Scientist: Which surface of the target does this nanobody cover?

Colleague: The target is FKBP1A, a prolyl isomerase, and the binder covers an aromatic-lined pocket and the loops around its rim. Every structure and binding effect we discuss is computed, not measured.

Scientist: The target sequence is MGVQVETISSGDGRTFPKRGQTCVVHYTGMLEDGKKFDSSRDRNKPFKFTLGKQEVIRGWEEGVAQMSVGQRAKLIISPDYAYGATGHPGIIPPHATLVFDVELLKLE

The starting binder, numbered sequentially rather than by an antibody scheme, is EVQLVESGGGLVQAGESLRLSCAASGSITGILIMGWYRQPPGKQREGVAAILNTGGTWYAESVKGRFAISKANAKNTVYLQMNSLRPEDTAVYYCKVSTREGDYWGQGTQVTVSS

Here is the predicted structure of the unmutated complex.
Amino acid sequence: MGVQVETISSGDGRTFPKRGQTCVVHYTGMLEDGKKFDSSRDRNKPFKFTLGKQEVIRGWEEGVAQMSVGQRAKLIISPDYAYGATGHPGIIPPHATLVFDVELLKLE
Amino acid sequence: EVQLVESGGGLVQAGESLRLSCAASGSITGILIMGWYRQPPGKQREGVAAILNTGGTWYAESVKGRFAISKANAKNTVYLQMNSLRPEDTAVYYCKVSTREGDYWGQGTQVTVSS
Repeated sequence: MGVQVETISSGDGRTFPKRGQTCVVHYTGMLEDGKKFDSSRDRNKPFKFTLGKQEVIRGWEEGVAQMSVGQRAKLIISPDYAYGATGHPGIIPPHATLVFDVELLKLE
Repeated sequence: EVQLVESGGGLVQAGESLRLSCAASGSITGILIMGWYRQPPGKQREGVAAILNTGGTWYAESVKGRFAISKANAKNTVYLQMNSLRPEDTAVYYCKVSTREGDYWGQGTQVTVSS
């Protein structure tokens, strides 16, 4: 299934991440039932990752690459693009579809 | 090939501290979550603490406030600081690393807390 990107708020529509650029985001990660498991907003500190370096789950690599600067979107990520059949007990159940509310703040 | 090497286990008295380390050897990329599990005598393996690549942490209720997980990204190493140890913390402690390519487990290190 992969990743579905559902826009919450539009970005500039022209500035998209390229491989090798650092994406600066705020996010909230949830299970399908809405239970939060992680959020940069709770820490008041944006998260940074470099696109194309496999630093994040595949659903983020493909999903954030489709977002323009300023966009906020819901990323719906199938297990094979997230933490797979095993998950990580205590945090991510096995076979978990994940929902991320992601805001692309800027590129560096 | 990737191997996880755990260290820092041992015998301590209740109230004391230990620090566990788990270093990933070999060429490892795409680390998403690093964590610690434990298997108490006669019980099933249970999650203790985890740290996501984003920096988010999780702790089992039984260890909150006493244990702290951290990582050193440059060394691909995860640590578990265990303070105020109790006899019920006695277990074999296992490191687990989840990556883009699969999961890896350490061999386990024994932690024994005497009263």

The first design combines Asn53→Asp and Thr54→Met in CDR2 with Arg100→Tyr in CDR3. On the target, Asn53 hydrogen-bonds to the Glu55 backbone, Thr54 contacts Tyr27, Asp38, Arg43 and Phe47, and Arg100 touches Gln54, Val56, Ile57 and Arg58. Are these swaps predicted to strengthen or weaken binding?

Colleague: Predicted to strengthen it, so this becomes the baseline. Asp53 hydrogen-bonds to the target's Tyr83 and Ile57 backbone. Met54 reaches target Trp60 and Phe100, plausibly suiting the greasy pocket, while Tyr100 keeps arginine's partners and adds a bond to the Arg58 backbone. No swap can take sole credit.

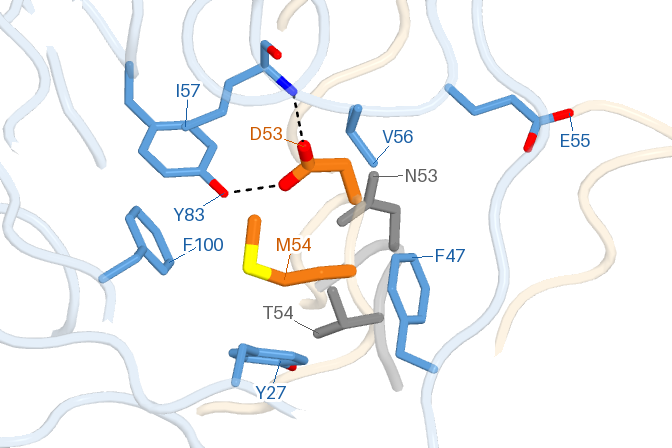
Thr54→Met and Asn53→Asp near target Tyr27, Phe47, Ile57 and Tyr83, with old side chains gray, new ones orange and target residues blue. Dashes in these pictures mark polar contacts in a single prediction; some don't hold up in repeat predictions, and the text doesn't count them.

Scientist: Thr57 in CDR2 only grazes target Ile91. Does Thr57→Ser make a better binder?

Colleague: No, a worse one, by prediction. Serine makes no lasting target contact. So small a loss explains little, though threonine's branching may steady the binder's strand.

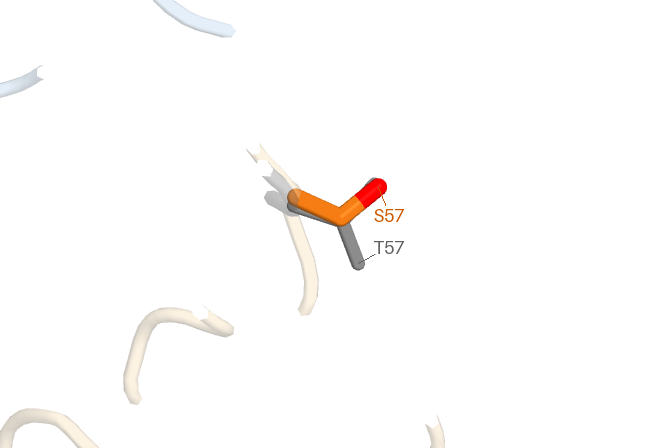
Thr57→Ser, with no target residue close enough to draw.

Scientist: Thr29 in CDR1 hydrogen-bonds to target Gln54. Suppose Thr29→His were present. Would the binder become poorer?

Colleague: No, it's predicted to be about as good, and the baseline stays. Histidine merely brushes Gln54, suggesting that bond matters little.

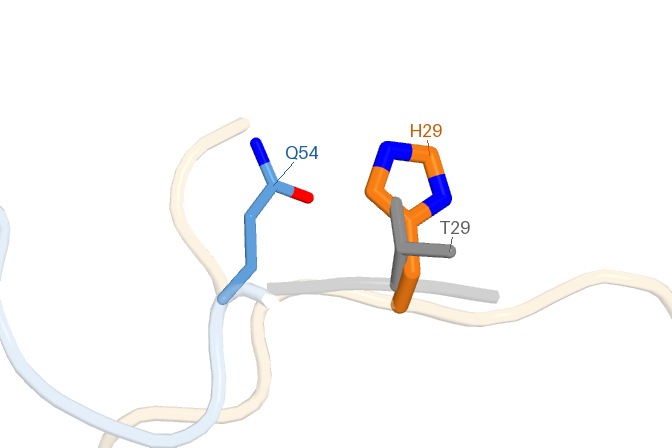
Thr29→His beside target Gln54.

Scientist: Trp58 in CDR2 lies against target Gly90 and Ile91, bonding to the Gly90 backbone. What is the expected outcome of Trp58→Ile?

Colleague: Probably diminished binding. Isoleucine touches target Phe37, Ile91 and Ile92, but the Gly90 bond goes, as do some contacts elsewhere. Hydrophobicity alone apparently can't replace tryptophan's broad ring and hydrogen-bond donor.

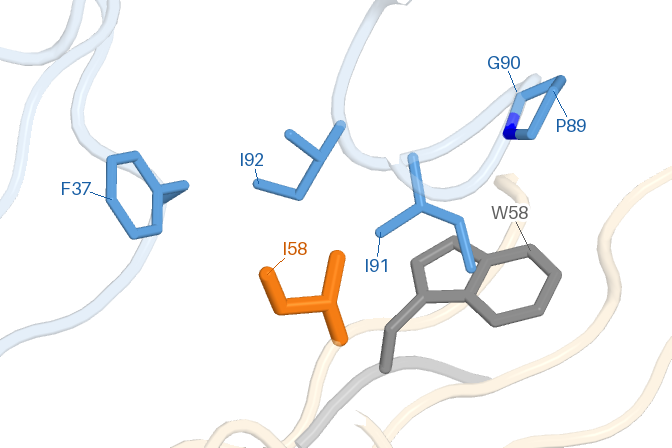
Trp58→Ile near target Phe37, Gly90, Ile91 and Ile92.

Scientist: Gly55 in CDR2 skims target Asp38 and Arg43. Does Gly55→Pro tend to improve or spoil binding?

Colleague: It tends to spoil it badly in the predictions, which find no reliable docking arrangement. This turn may need glycine's flexibility or tiny size.

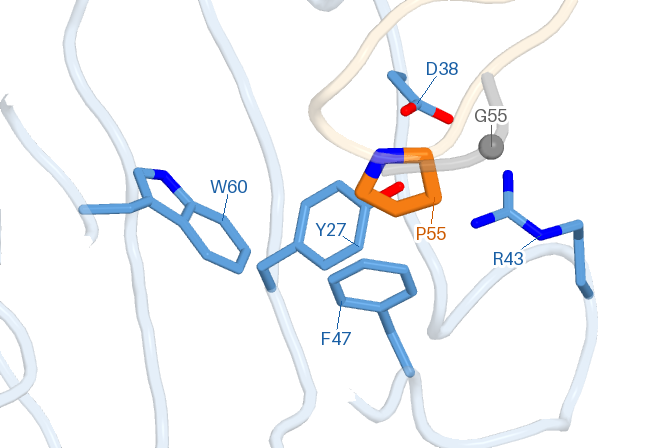
Gly55→Pro, laid onto the baseline's pose, near target Asp38 and Arg43.

Scientist: Take Ala50→Leu and Gly56→Asp in CDR2, with Tyr100→Asn. Ala50 touches target His88, Gly56's backbone bonds to target Asp38, and Tyr100 lies along target Gln54, Ile57 and Arg58. Is binding predicted to strengthen or weaken?

Colleague: Predicted to weaken greatly, with no dependable placement. The new aspartate might repel target Asp38, and asparagine covers less than tyrosine, but the causes can't be separated.

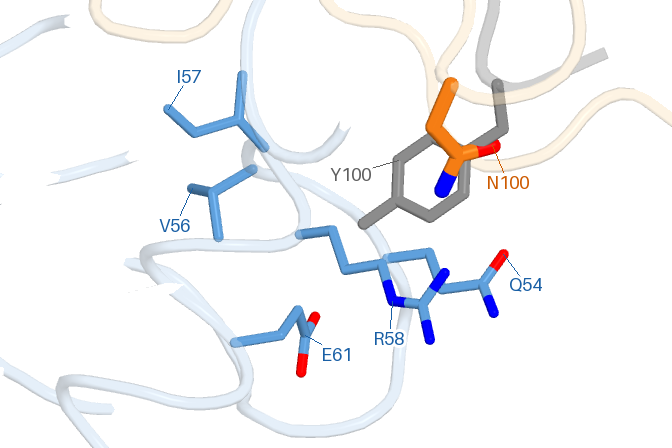
Tyr100→Asn near target Gln54, Ile57 and Arg58.

Scientist: Leu32 in CDR1 contacts target Val56, Ile57 and Tyr83, as does Asp53, while Ala50 meets target His88. Do Leu32→Met, Ala50→His and Asp53→Tyr together make a better binder?

Colleague: No, a far worse one is predicted, and its position is uncertain. Crowding from the new rings is plausible, though no swap is isolated.

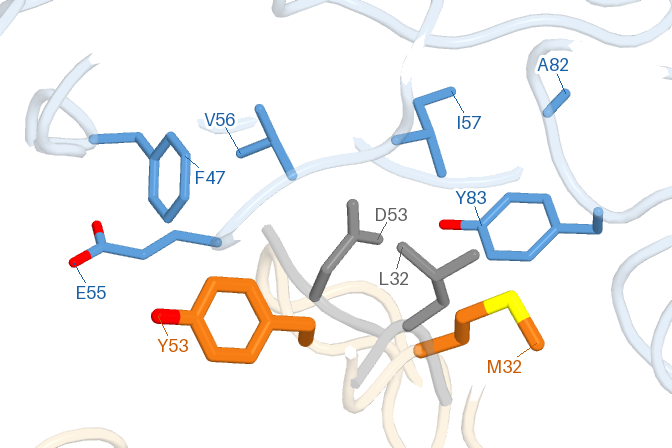
Asp53→Tyr and Leu32→Met near target Val56, Ile57 and Tyr83.

Scientist: Leu52 in CDR2 nestles against target Phe37, Tyr83 and Ile91. With Leu52→Val, would the binder become poorer?

Colleague: Yes, much poorer in the model. Valine only grazes target Asp38, Tyr83 and Ile91, and the binder's Asp53 stops pressing against Tyr83. One carbon shorter, valine seems unable to fill this hydrophobic patch.

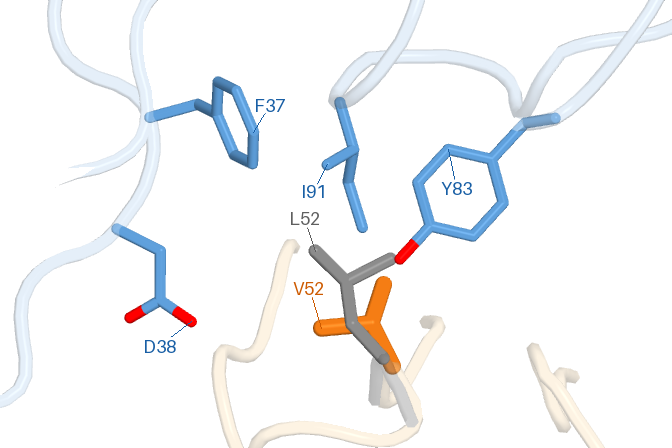
Leu52→Val near target Phe37, Tyr83 and Ile91.

Scientist: Asp53 bonds to target Tyr83 and the Ile57 backbone. What should we expect from Asp53→Thr?

Colleague: Probably diminished binding. Threonine loses both bonds and just brushes target Phe47 and Glu55. Aspartate's carboxylate likely has the reach and geometry to accept both.

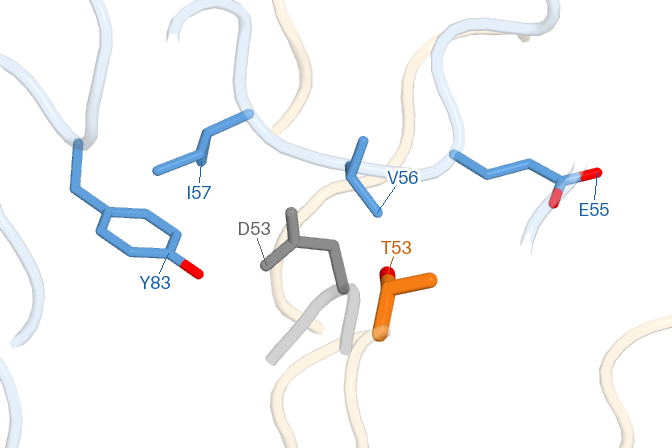
Asp53→Thr near target Glu55, Ile57 and Tyr83.

Scientist: Gly35 in CDR1 has no regular target partner, Gly55 skims target Asp38 and Arg43, and Tyr100 lies along target Gln54, Ile57 and Arg58. Do Gly35→Lys, Gly55→Arg and Tyr100→Glu tend to improve or spoil binding?

Colleague: They're predicted to spoil it severely, leaving no credible docked arrangement. Long charged chains may not fit where the glycines were, but any of these swaps could be responsible.

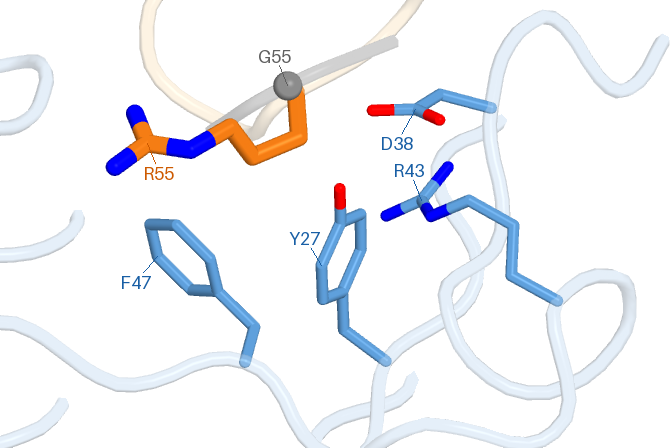
Gly55→Arg near target Tyr27, Asp38 and Arg43.

Scientist: Lys96 in CDR3 lightly touches target Thr86 in the baseline. Is Lys96→Arg predicted to strengthen or weaken binding?

Colleague: Predicted to strengthen it, giving a new baseline. Arginine brushes target Thr86, Gly87 and His88, and another model of this design shows it bonding to the Gly87 backbone. Its longer reach and extra donors may help.

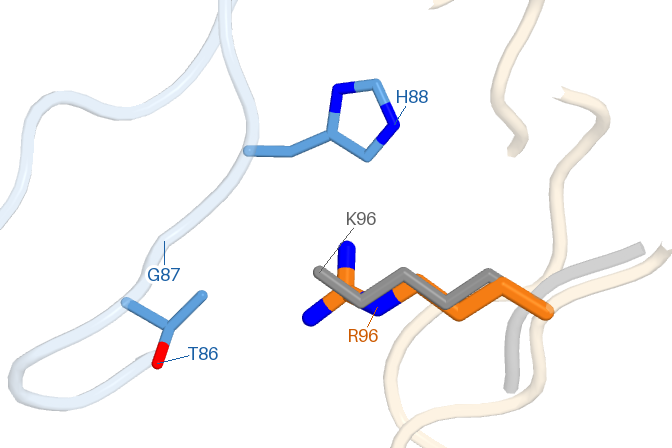
Lys96→Arg near target Thr86, Gly87 and His88.

Scientist: Gly56 bonds through its backbone to target Asp38. Does Gly56→Pro make a better binder?

Colleague: No, a far worse one, as computed. Proline touches Asp38 but has no backbone NH to donate. The binder's Leu52, Asp53 and Met54 also lose contacts, suggesting the loop shifts.

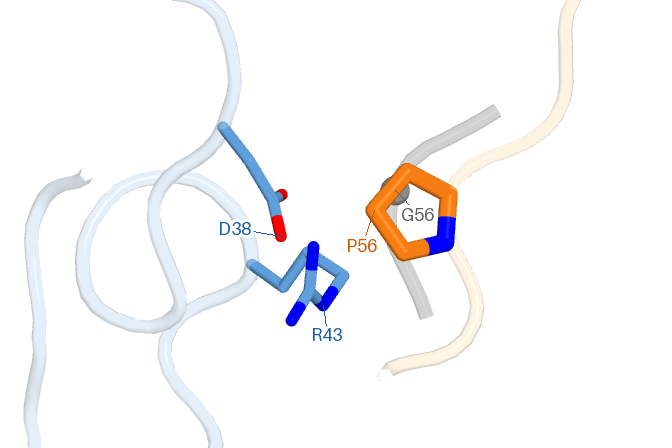
Gly56→Pro near target Asp38 and Arg43.

Scientist: Ser98 in CDR3 makes no persistent target contact. Suppose Ser98→Gln were present. Would the binder become poorer?

Colleague: No, it's predicted to be better, and becomes the baseline. Glutamine rests on target Tyr83 and hydrogen-bonds to its backbone, apparently spanning a gap serine can't.

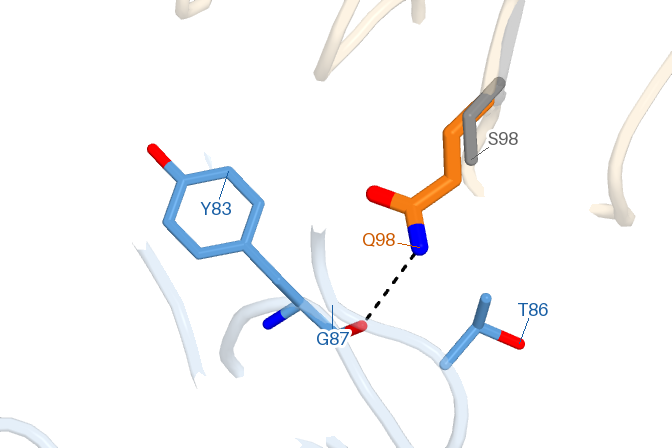
Ser98→Gln near target Tyr83, Thr86 and Gly87.

Scientist: Leu32 now contacts target Ile57 and Tyr83, Thr57 grazes target Ile91, and Tyr100 lies along target Gln54, Ile57 and Arg58. What is expected of Leu32→Ala, Thr57→Ser and Tyr100→Trp together?

Colleague: Probably greatly diminished binding, with no trustworthy placement. Thr57→Ser is already unfavorable alone, and alanine may leave a gap, so this says little about tryptophan.

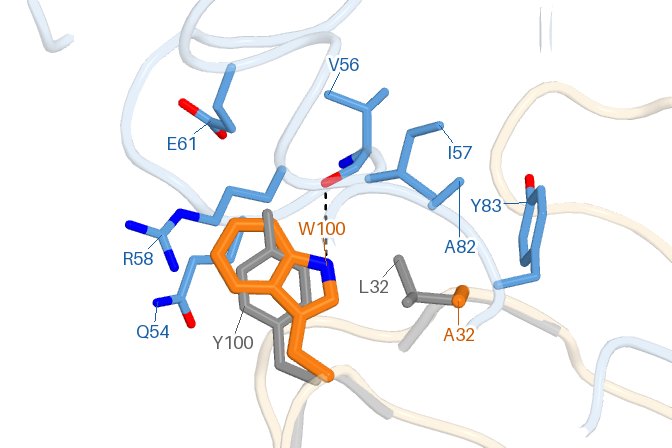
Tyr100→Trp and Leu32→Ala near target Ile57, Arg58 and Tyr83.

Scientist: Arg96 bonds to the target's Gly87 backbone. Does Arg96→Thr tend to improve or spoil binding?

Colleague: It tends to spoil predicted binding. Threonine falls short of the target, and the binder's framework Tyr37 loses its packing against target His88. As the lysine comparison also suggests, reach seems to matter.

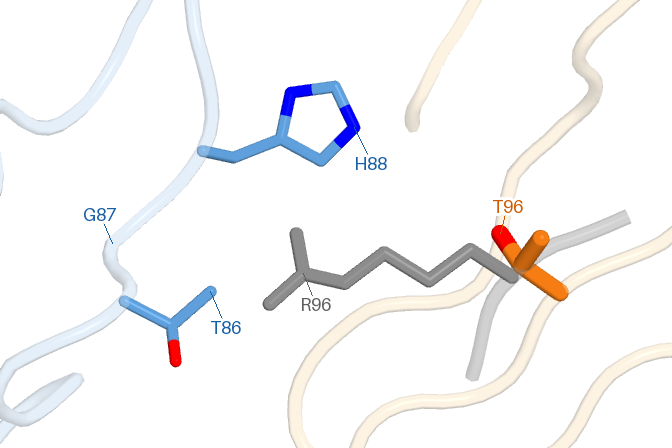
Arg96→Thr near target Thr86, Gly87 and His88.

Scientist: Gly30 in CDR1 skims target Gln54, Gly56 bonds to target Asp38, and Gln98 holds target Tyr83. Are Gly30→Arg, Gly56→Asn and Gln98→Arg predicted to strengthen or weaken binding?

Colleague: Predicted to weaken it sharply, and the docking is unresolved. Replacing glycines might strain the loops, or arginine might disrupt the Tyr83 contact; we can't tell which.

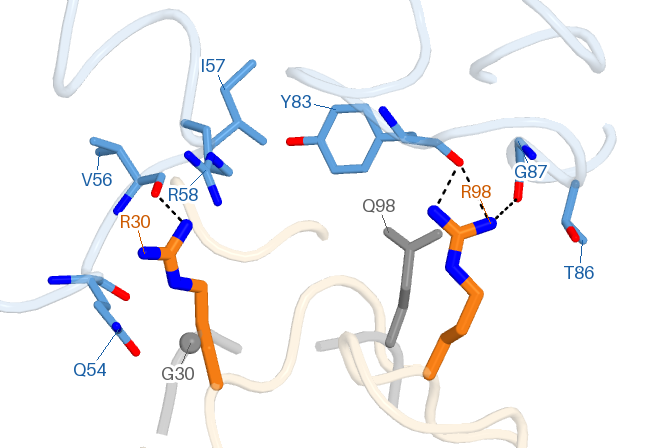
Gly30→Arg and Gln98→Arg near target Gln54, Tyr83 and Thr86.

Scientist: Tyr100 covers target Gln54, Ile57 and Arg58 and bonds to the Val56 backbone. Does Tyr100→Gly make a better binder?

Colleague: No, the prediction is far worse. Glycine holds none of those contacts, and the binder's Thr29 loses its bond to Gln54. This rim seems to need a large side chain across it.

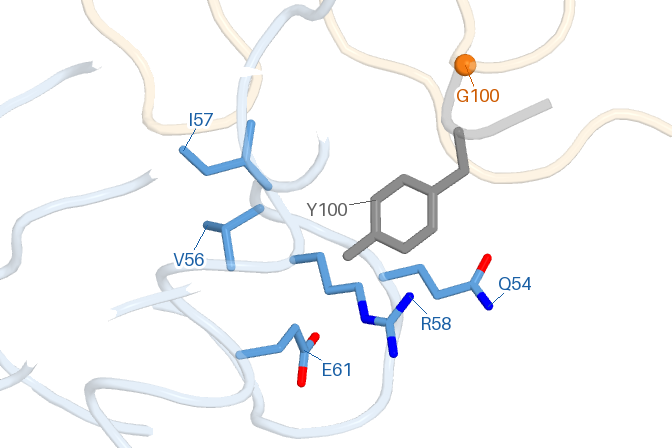
Tyr100→Gly near target Gln54, Val56, Ile57 and Arg58.

Scientist: Leu32 sits against target Ile57 and Tyr83. With Leu32→Val, would the binder become poorer?

Colleague: Yes, poorer by prediction. Valine keeps both partners, and the binder's Gly30 even gains a backbone bond to target Gln54, so the contacts don't explain it. Leucine may simply fit more snugly.

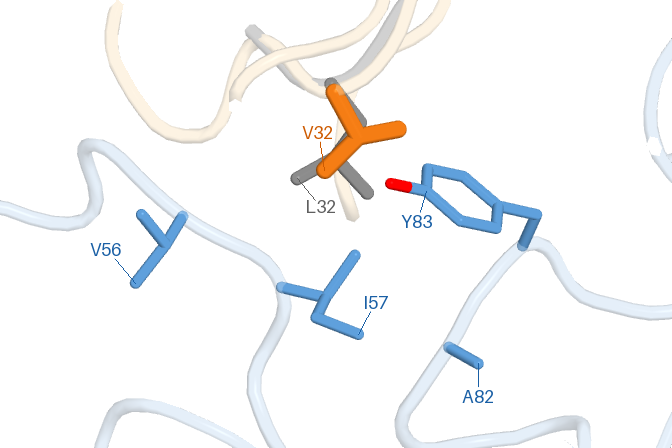
Leu32→Val near target Ile57 and Tyr83.

Scientist: Trp58 covers target His88, Gly90 and Ile91, bonding to the Gly90 backbone. What is the expected outcome of Trp58→Asn?

Colleague: Probably much diminished binding. Asparagine bonds to the target's Phe37 backbone and touches Ile91, but leaves His88 and Gly90, and the binder's Ile33 and Leu52 lose contacts too. As with isoleucine, the missing ring is the likely cause.

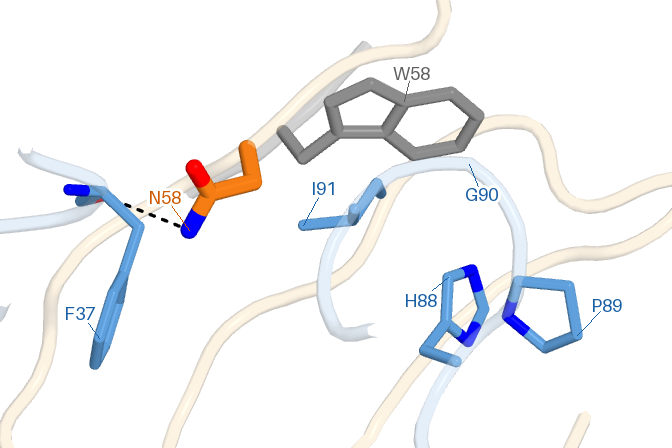
Trp58→Asn near target Phe37, His88, Gly90 and Ile91.

Scientist: Which design comes out best?

Colleague: The one carrying Asn53→Asp, Thr54→Met, Lys96→Arg, Ser98→Gln and Arg100→Tyr. It is predicted to bind far better than the start, with a confidently modelled interface. Its sequence is EVQLVESGGGLVQAGESLRLSCAASGSITGILIMGWYRQPPGKQREGVAAILDMGGTWYAESVKGRFAISKANAKNTVYLQMNSLRPEDTAVYYCRVQTYEGDYWGQGTQVTVSS

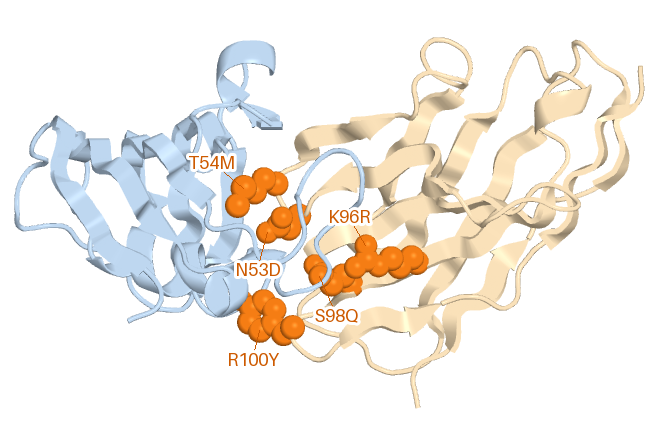
The final complex, with the target pale blue, the binder pale orange and side chains that differ from the start as orange spheres.

Scientist: So what does this target want from a binder?

Colleague: The predictions favor a hydrophobic center with well-placed hydrogen bonds around it. Binder Met54 occupies the aromatic pocket, although its contribution is never isolated. Leucines at 32 and 52 flank target Tyr83, and Asp53 bonds to that tyrosine and the Ile57 backbone. On the rim they favor large aromatics, Trp58 and Tyr100, and long polar chains, Arg96 and Gln98, that reach the target's backbone.

They also favor keeping the binder's Gly55, Gly56 and Thr57, while position 29 tolerates histidine. They argue against proline in the CDR2 turn and against shortening the side chains that carry the interface, even by a single carbon.